Side-chain changes in a minibinder against a Microcoleus ATPase

A loop phenylalanine, with binder side chains from two helices gathered around it, was the most distinctive residue of the site. The target was an ATPase from an unclassified Microcoleus, possibly a single domain of it, and the binder was a 64-residue protein of four helices. All structures and outcomes were computed, and none was checked by experiment.

Target sequence: MREENLADEETWETLIAIYQGNPLWLELTATLIRELFDGRVAEFLQCEMPILDEGLQFQLSLAFGRLTQPELAAMSYLADRTEPVAVSQILNKIQLSPSELVNAVRSLKNRFLLDAIEQEKITLFSLNPVLKQYVKTHYS

Starting binder sequence: SEALRRALEDPDLFLALRLFIAERIYAKGGSPEGRREVAEEFARDERALIRFIEERMREVARAQ

Predicted complex (target, then binder):
């Protein structure tokens, strides 16, 4: 059953005070709260929900639903790494052709799902730790 | 700024920003105090969000 929003005005005033009235930050935060917590600012401030909450999991499920099998394979491999890795390391460990892997990595980068680190003219890839947790939970 | 406006319009980039914020909260243990600290950090230094967004957009442009 949906609860009434009677306390939400006080909660928004608290949020405004925390952010010191910065209009751009308030707009971004309001968008985040609307998308992540269904407008439940009090829960956001109290941190009663886990970091990988239902809203974030839902948005991740939508994004992962658009991935091809090569892309999912690359994500699963990266989720099991404890350190950033080069494309050559990925190629040696999964059953994709070089062109399939390169296309998958490019697509994942274009969706902002990979973190990239340049090291000695070699690009290394890793996953955001929260994203890694999602992949290990849902695609292991 | 233009970077933040782009993040509000691009669902993939917005998700990446949500993950960036979530990681910062995770690094502080996920407590109510940790969430408040992260919110206060970004309120004082919105350039960290802008830098994250700009770096991600540059990475995409380089991938061509």
């Amino acid at each position: 059953m949906r609860e009434e929003n009677l306390a939400d005005e006080e909660t928004w005033e608290t949020l405004i005070a925390i952010y010191q009235g910065n209009p751009l930050w308030l707009e971004l935060t309001a968008t985040l709260i609307r998308e992540l917590f269904d407008g439940r600012v009090a829960e956001f401030l109290q941190c009663e929900m886990p970091i990988l909450d239902e809203g974030l999991q839902f948005q991740l499920s939508l994004a992962f639903g658009r991935l091809t099998q090569p892309e999912l394979a690359a994500m699963s491999y990266l989720a099991d790494r404890t350190e950033p890795v080069a494309v050559s390391q990925i190629l040696n460990k999964i059953q994709l052709s070089p062109s399939e892997l390169v296309n998958a990595v490019r697509s994942l980068k274009n969706r902002f799902l990979l973190d990239a680190i340049e090291q000695e003219k070699i690009t290394l890839f890793s996953l955001n730790p929260v994203l890694k947790q999602y992949v290990k939970t849902h695609y292991s | 700024s233009e970077a933040l406006r782009r993040a509000l319009e691009d669902p993939d980039l917005f998700l990446a920003l949500r993950l960036f914020i979530a990681e910062r909260i995770y690094a502080k243990g996920g407590s109510p105090e940790g969430r408040r600290e992260v919110a206060e950090e970004f309120a004082r230094d919105e350039r960290a969000l802008i830098r994250f967004i700009e770096e991600r957009m540059r990475e995409v442009a380089r991938a061509q």

Each trial mutated the binder and was compared with the working design, the best sequence up to that point.

Trial 1 combined A16E and S31A, and predicted binding was sharply reduced. Binder A16, in helix 2, had rested against target F112, while the loop residue S31 only grazed target C47. The mutant could not be placed reliably on the target. A charged glutamate may fit poorly where a methyl group met an aromatic ring, although the two mutations were not separated. Neither was kept.

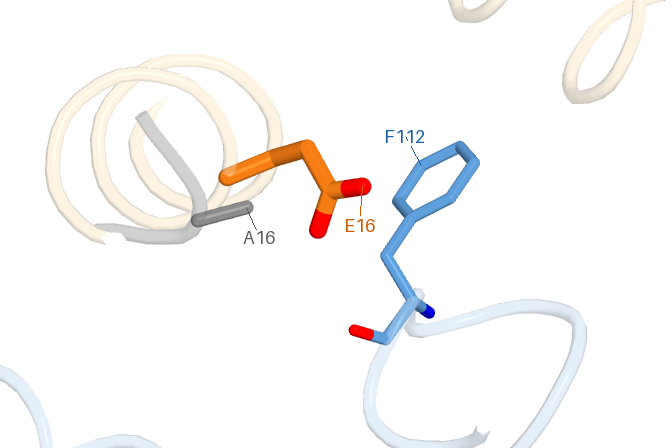
A16E beside target F112, with the old side chain in gray, the new one in orange and target residues in blue. These views use one predicted model apiece and draw its polar contacts as dashes; the description keeps to bonds found in a majority of the models.

Trial 2, A63Y, left predicted binding essentially unchanged. Near the end of helix 4, the alanine had touched target K109 and made a backbone hydrogen bond to target R106. Tyrosine retained only the K109 contact, and binder L19 lost target L60. The larger ring brought no net benefit and was not adopted.

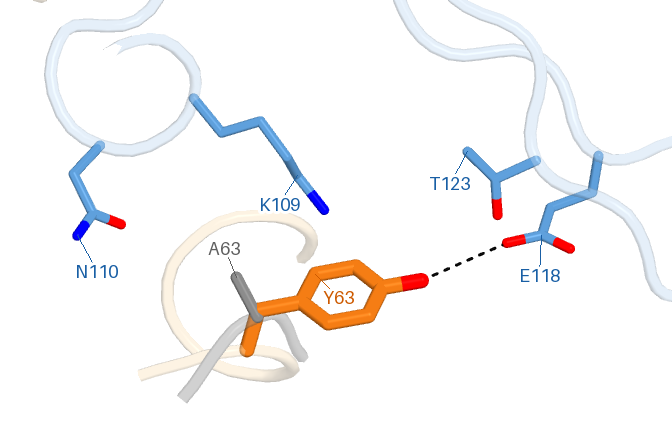
A63Y with target K109, N110, E118 and T123.

In trial 3, L8F and F20Y together improved predicted binding. In helix 1, phenylalanine met the same target residues as leucine had, E27, L28 and T31, and position 20 in helix 2 only skimmed target N128 with either ring. Binder F14 lost target T31, and binder R35 its packing on target C47. The broader side chain at position 8 may have covered its patch better, but the contacts did not explain the gain or assign it to either mutation. Both entered the working design.

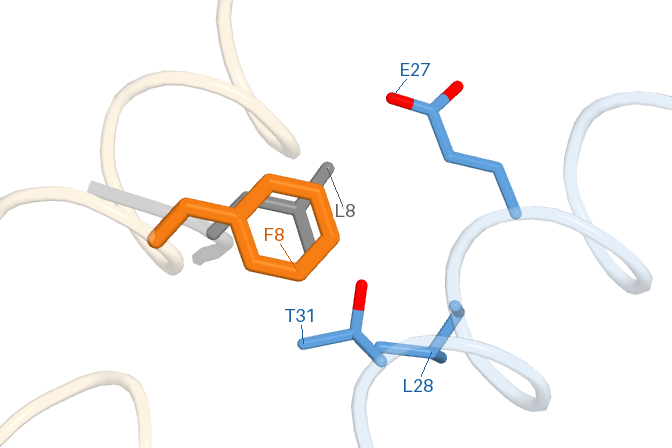
L8F with target E27, L28 and T31.

Trial 4, V60A, scored below the working design. The valine in helix 4 had lain against target N110 and F112, whereas alanine reached only F112. Binder Y26 also lost target P129, though binder F14 and R35 gained contacts. Position 60 probably needed more than a methyl group to cover this surface, and valine stayed.

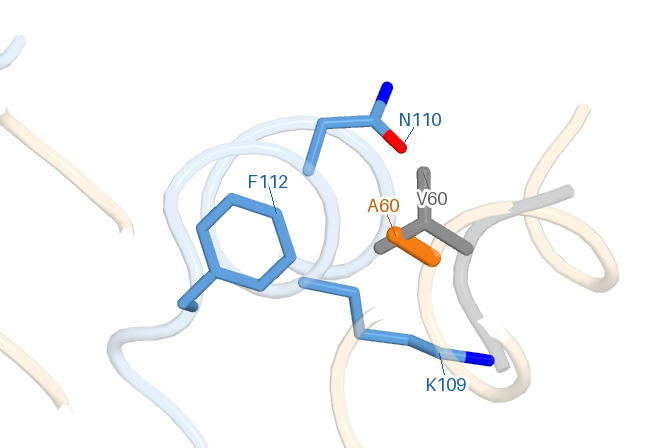
V60A with target K109, N110 and F112.

Trial 5 paired L13E with A43M and was predicted to be severely damaging. Binder L13 in helix 2 had contacted target F112, and binder A43 in helix 3 had contacted target Y19. No dependable model of the mutant complex emerged. Charge beside F112 or crowding near Y19 could each have been responsible, and both mutations were discarded.

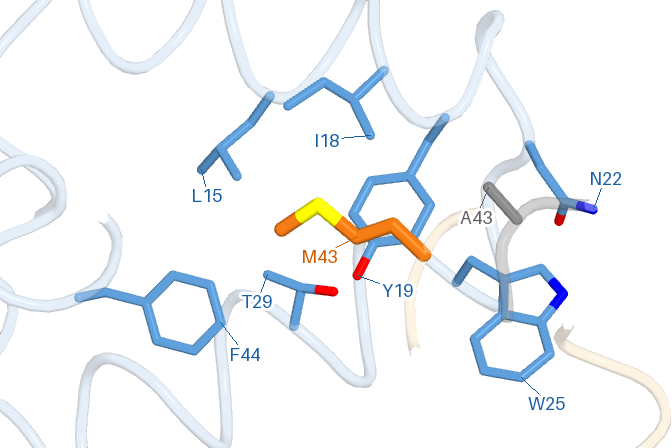
A43M with nearby target residues including I18, Y19, N22 and W25.

In trial 6, L4M was predicted to be tolerated, scoring about level with the working design. Methionine in helix 1 lay against target L24 just as leucine had, and binder A43 picked up target Q20. One flexible hydrophobic side chain apparently served as well as the other, and leucine was retained.

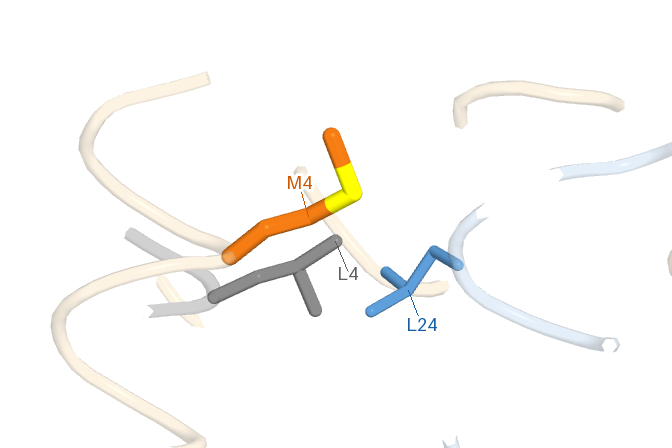
L4M beside target L24.

Trial 7 introduced L19I and F42I, and predicted binding was weaker. Binder L19, in the middle of helix 2, had been modelled among target L56, L60, V130 and L131, with a backbone hydrogen bond to N128. Isoleucine touched N128, V130 and L131 but lacked the hydrogen bond and the contacts with L56 and L60. Position 42 in helix 3 still met target W25, while binder A22 and A43 lost target V130 and Y19, respectively. Branching closer to the backbone may have spoiled the fit at position 19, but the loss of the ring at 42 could also have mattered. The pair was dropped.

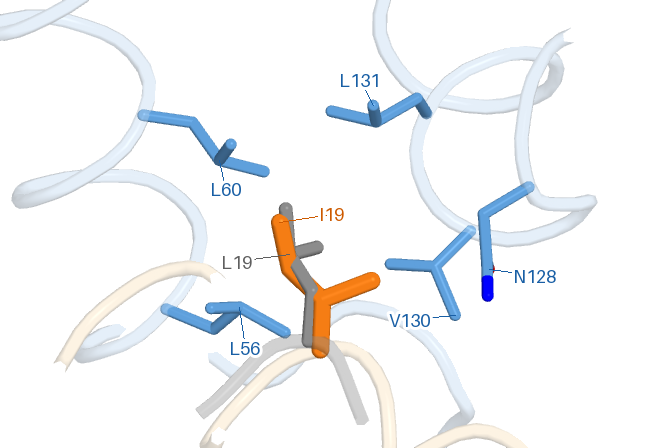
L19I among target L56, L60, N128, V130 and L131.

Trial 8, A39S, was predicted to diminish binding. In helix 3, serine kept the alanine's contact with target Y19 and added W25. Binder R35 and E46 gained hydrogen bonds to the target F44 backbone and N22, respectively, but binder L49 lost W25. A hydroxyl between aromatic rings may have been costly to bury, and serine also favors helices less than alanine does. Alanine remained.

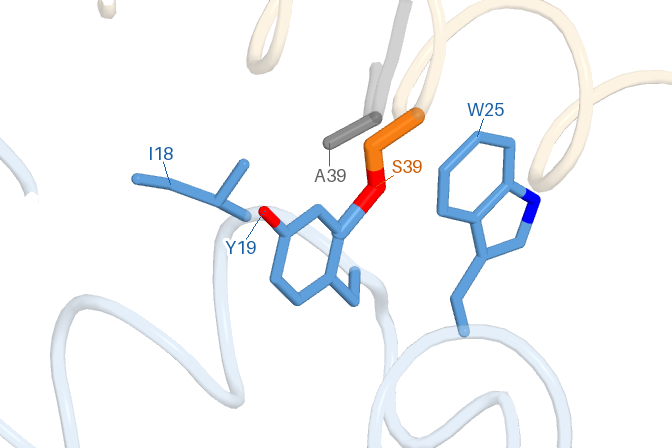
A39S with target I18, Y19 and W25.

In trial 9, E23A with F42Y reduced predicted binding. Binder E23 in helix 2 had hydrogen-bonded to target N128 and lain along N128 and P129, a loop-to-helix junction that alanine scarcely reached. Tyrosine at 42 held no stable target contact, whereas phenylalanine had met W25. Since both positions lost interactions, either could have contributed, and neither mutation was kept.

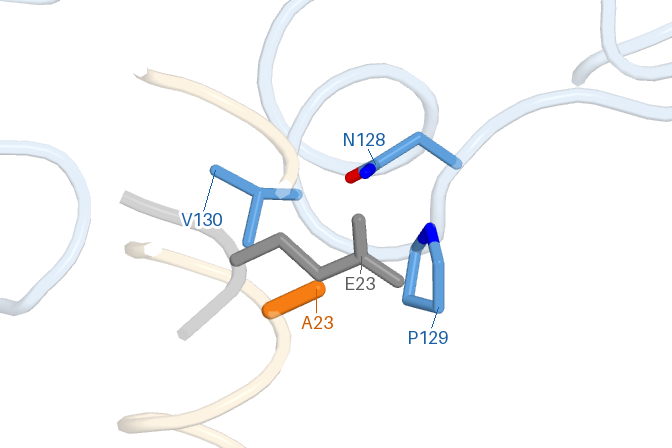
E23A with target N128, P129 and V130.

Trial 10, Y26W with R35F, scored below the working design. Tryptophan in helix 2 kept the tyrosine's contacts with target I51 and P129 and added V130. In helix 3, the arginine had only brushed target F44, C47 and M49, while phenylalanine settled against Y19, T29 and F44. Binder G30 gained a backbone hydrogen bond with target M49, and binder E23 lost its packing on target N128. The mostly richer contacts did not account for the decline, and the pair was set aside.

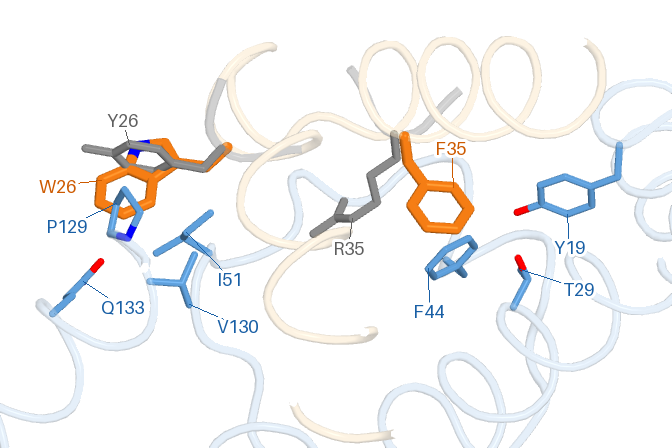
R35F and Y26W with target residues including Y19, T29, F44, I51, P129 and V130.

Trial 11 tested F42T alone, and predicted binding was weaker. Threonine still touched target W25 and even hydrogen-bonded to it, but binder A43 lost target Y19 and binder L49 lost W25. Together with the isoleucine and tyrosine variants, this suggested that a large, wholly nonpolar ring best supported this part of the interface. Phenylalanine stayed.

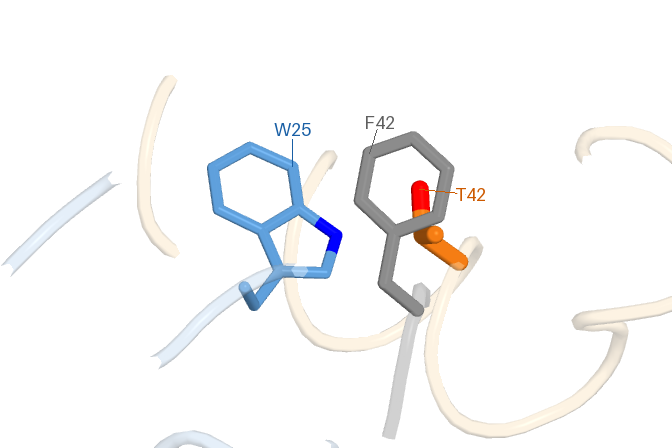
F42T beside target W25.

Trial 12 combined L13Y and F42I, which was predicted to diminish binding greatly. The binder shifted on the target, leaving its Y13 only marginally on target F112 and its I42 away from target W25, just grazing Y19. Binder D12 lost its packing on target R111, and binder L19 lost target L56 and V130. The disturbance thus reached well beyond the mutated positions, though it could not be traced to one of them. Both were rejected.

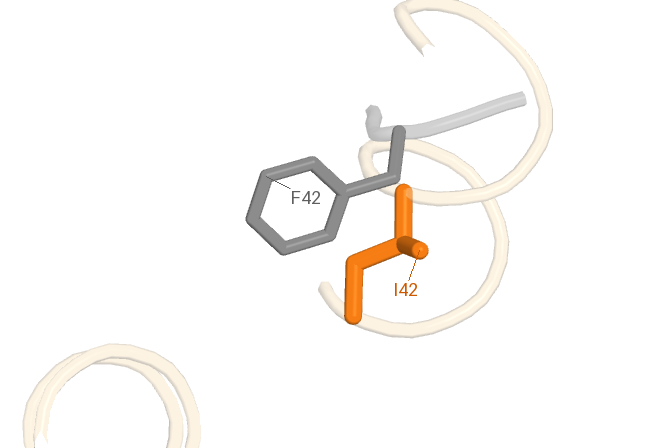
F42I, with the old binder laid onto the new pose and no target residue close enough to be drawn.

In trial 13, E23M alone scored far below the working design. Methionine preserved the packing on target N128 and P129 but lacked the hydrogen bond to N128, and binder Y26 lost P129. As alanine had also lacked this bond, the carboxylate probably mattered more than bulk, although the contacts did not show why methionine cost more than the alanine-containing pair. Glutamate was retained.

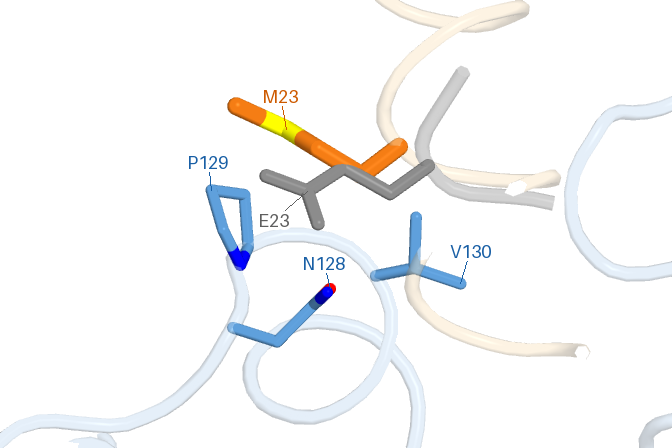
E23M with target N128, P129 and V130.

Trial 14 brought together A43D and V60R, and predicted binding was stronger. The binder moved to a different pose, in which its D43 had no lasting target contact, unlike the alanine on target Y19, and its L19 no longer reached target L60. Arginine at 60 touched target N110 and F112, as valine had. Its long chain can lie against an aromatic ring, consistent with the earlier cost of shortening this residue, but the gain could not be credited to it alone. Both mutations joined the working design.

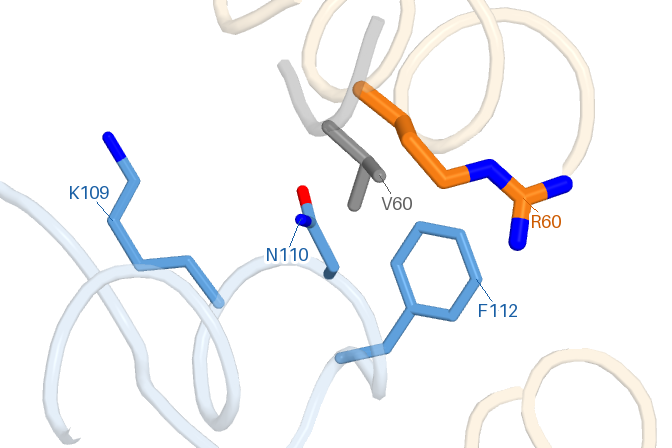
V60R with target K109, N110 and F112.

Trial 15, L15I, was predicted to boost binding. Leucine in helix 2 had been modelled against target L60, whereas isoleucine met target Q59, and the pose shifted again. Binder R18, L19 and I25 gained packing on target W25, N128 and L45, respectively, while binder L19 lost target L56 and binder P32 lost target C47. With size and polarity unchanged, the different branching probably let the helix seat more favorably. The mutation was carried forward.

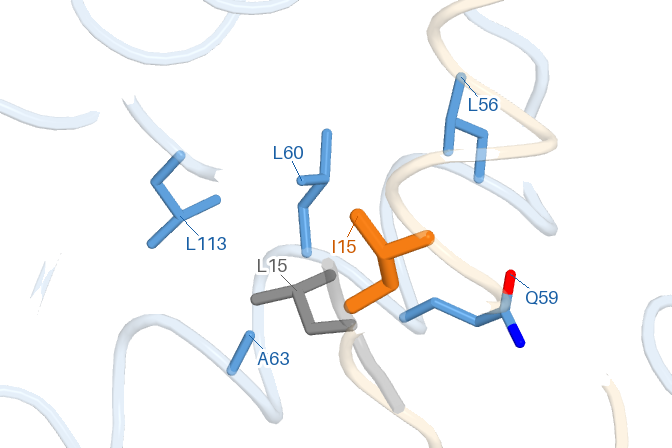
L15I with target L56, Q59, L60, A63 and L113.

Trial 16, Y20R, left predicted binding about the same. Both side chains made only glancing contact with target N128. Binder D12 gained target F112, while binder F14 and R18 lost target W25 and binder E23 lost its hydrogen bond to N128. That this last loss had no net cost cautioned against attributing the E23M result to the bond alone. Position 20 appeared peripheral, and tyrosine was kept.

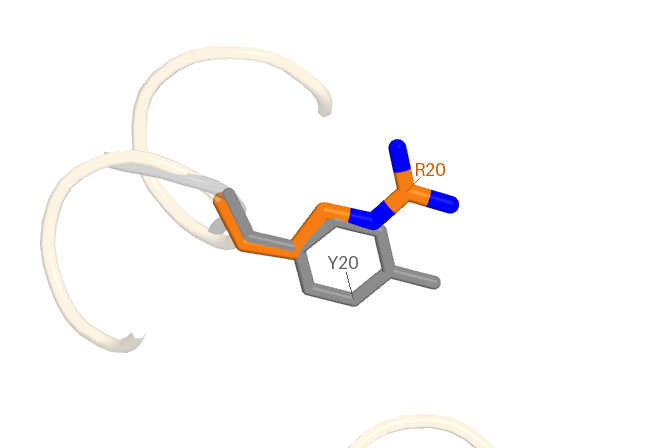
Y20R, with no target residue close enough to be drawn.

The best design overall came from trial 15 and carried L8F, L15I, F20Y, A43D and V60R. Its predicted binding was far stronger than that of the starting design, and its interface was modelled with confidence.

Final binder sequence: SEALRRAFEDPDLFIALRLYIAERIYAKGGSPEGRREVAEEFDRDERALIRFIEERMRERARAQ

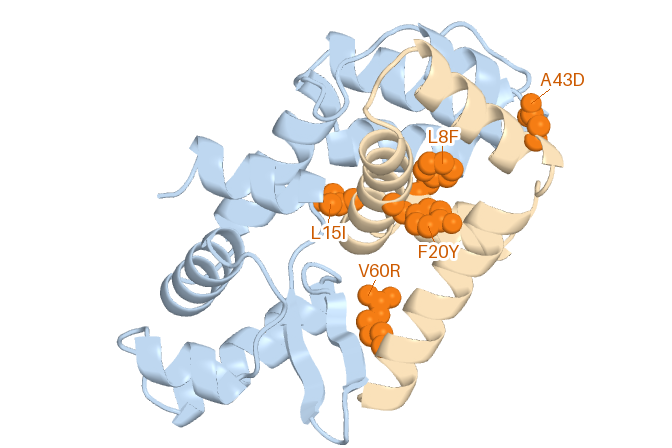
The whole final complex, with the target in pale blue, the binder in pale orange and side chains that differ from the start as orange spheres.

In the final model, helix 2 carried much of the interface. Binder L13 and A16, with R56 and R60 from helix 4, surrounded target F112, and binder L19, A22, E23 and Y26 covered target N128 to L131. Binder F14 lay against target Y19, W25, L32 and Q59, while binder D12 and R18 formed salt bridges with target R66 and D53, respectively. After the shifts in pose, binder F8 sat among target L15, I33, L36 and F37, binder A39 met target A42, and binder F42 met target V41, so explanations drawn from their earlier partners remained tentative.

On the binder, the predictions favored isoleucine at 15, glutamate at 23, alanine at 39, phenylalanine at 42 and a side chain larger than alanine at 60. On the evidence of paired mutations only, they also favored phenylalanine at 8, leucine at 13 and 19, alanine at 16, and arginine at 60 with aspartate at 43. Positions 4, 20 and 63 had some latitude. The predictions argued against glutamate at 13 or 16 beside target F112, a nonpolar residue at 23, hydroxyl groups at 39 or 42, and bulkier aromatics at 26 and 35 together, even when such changes added contacts.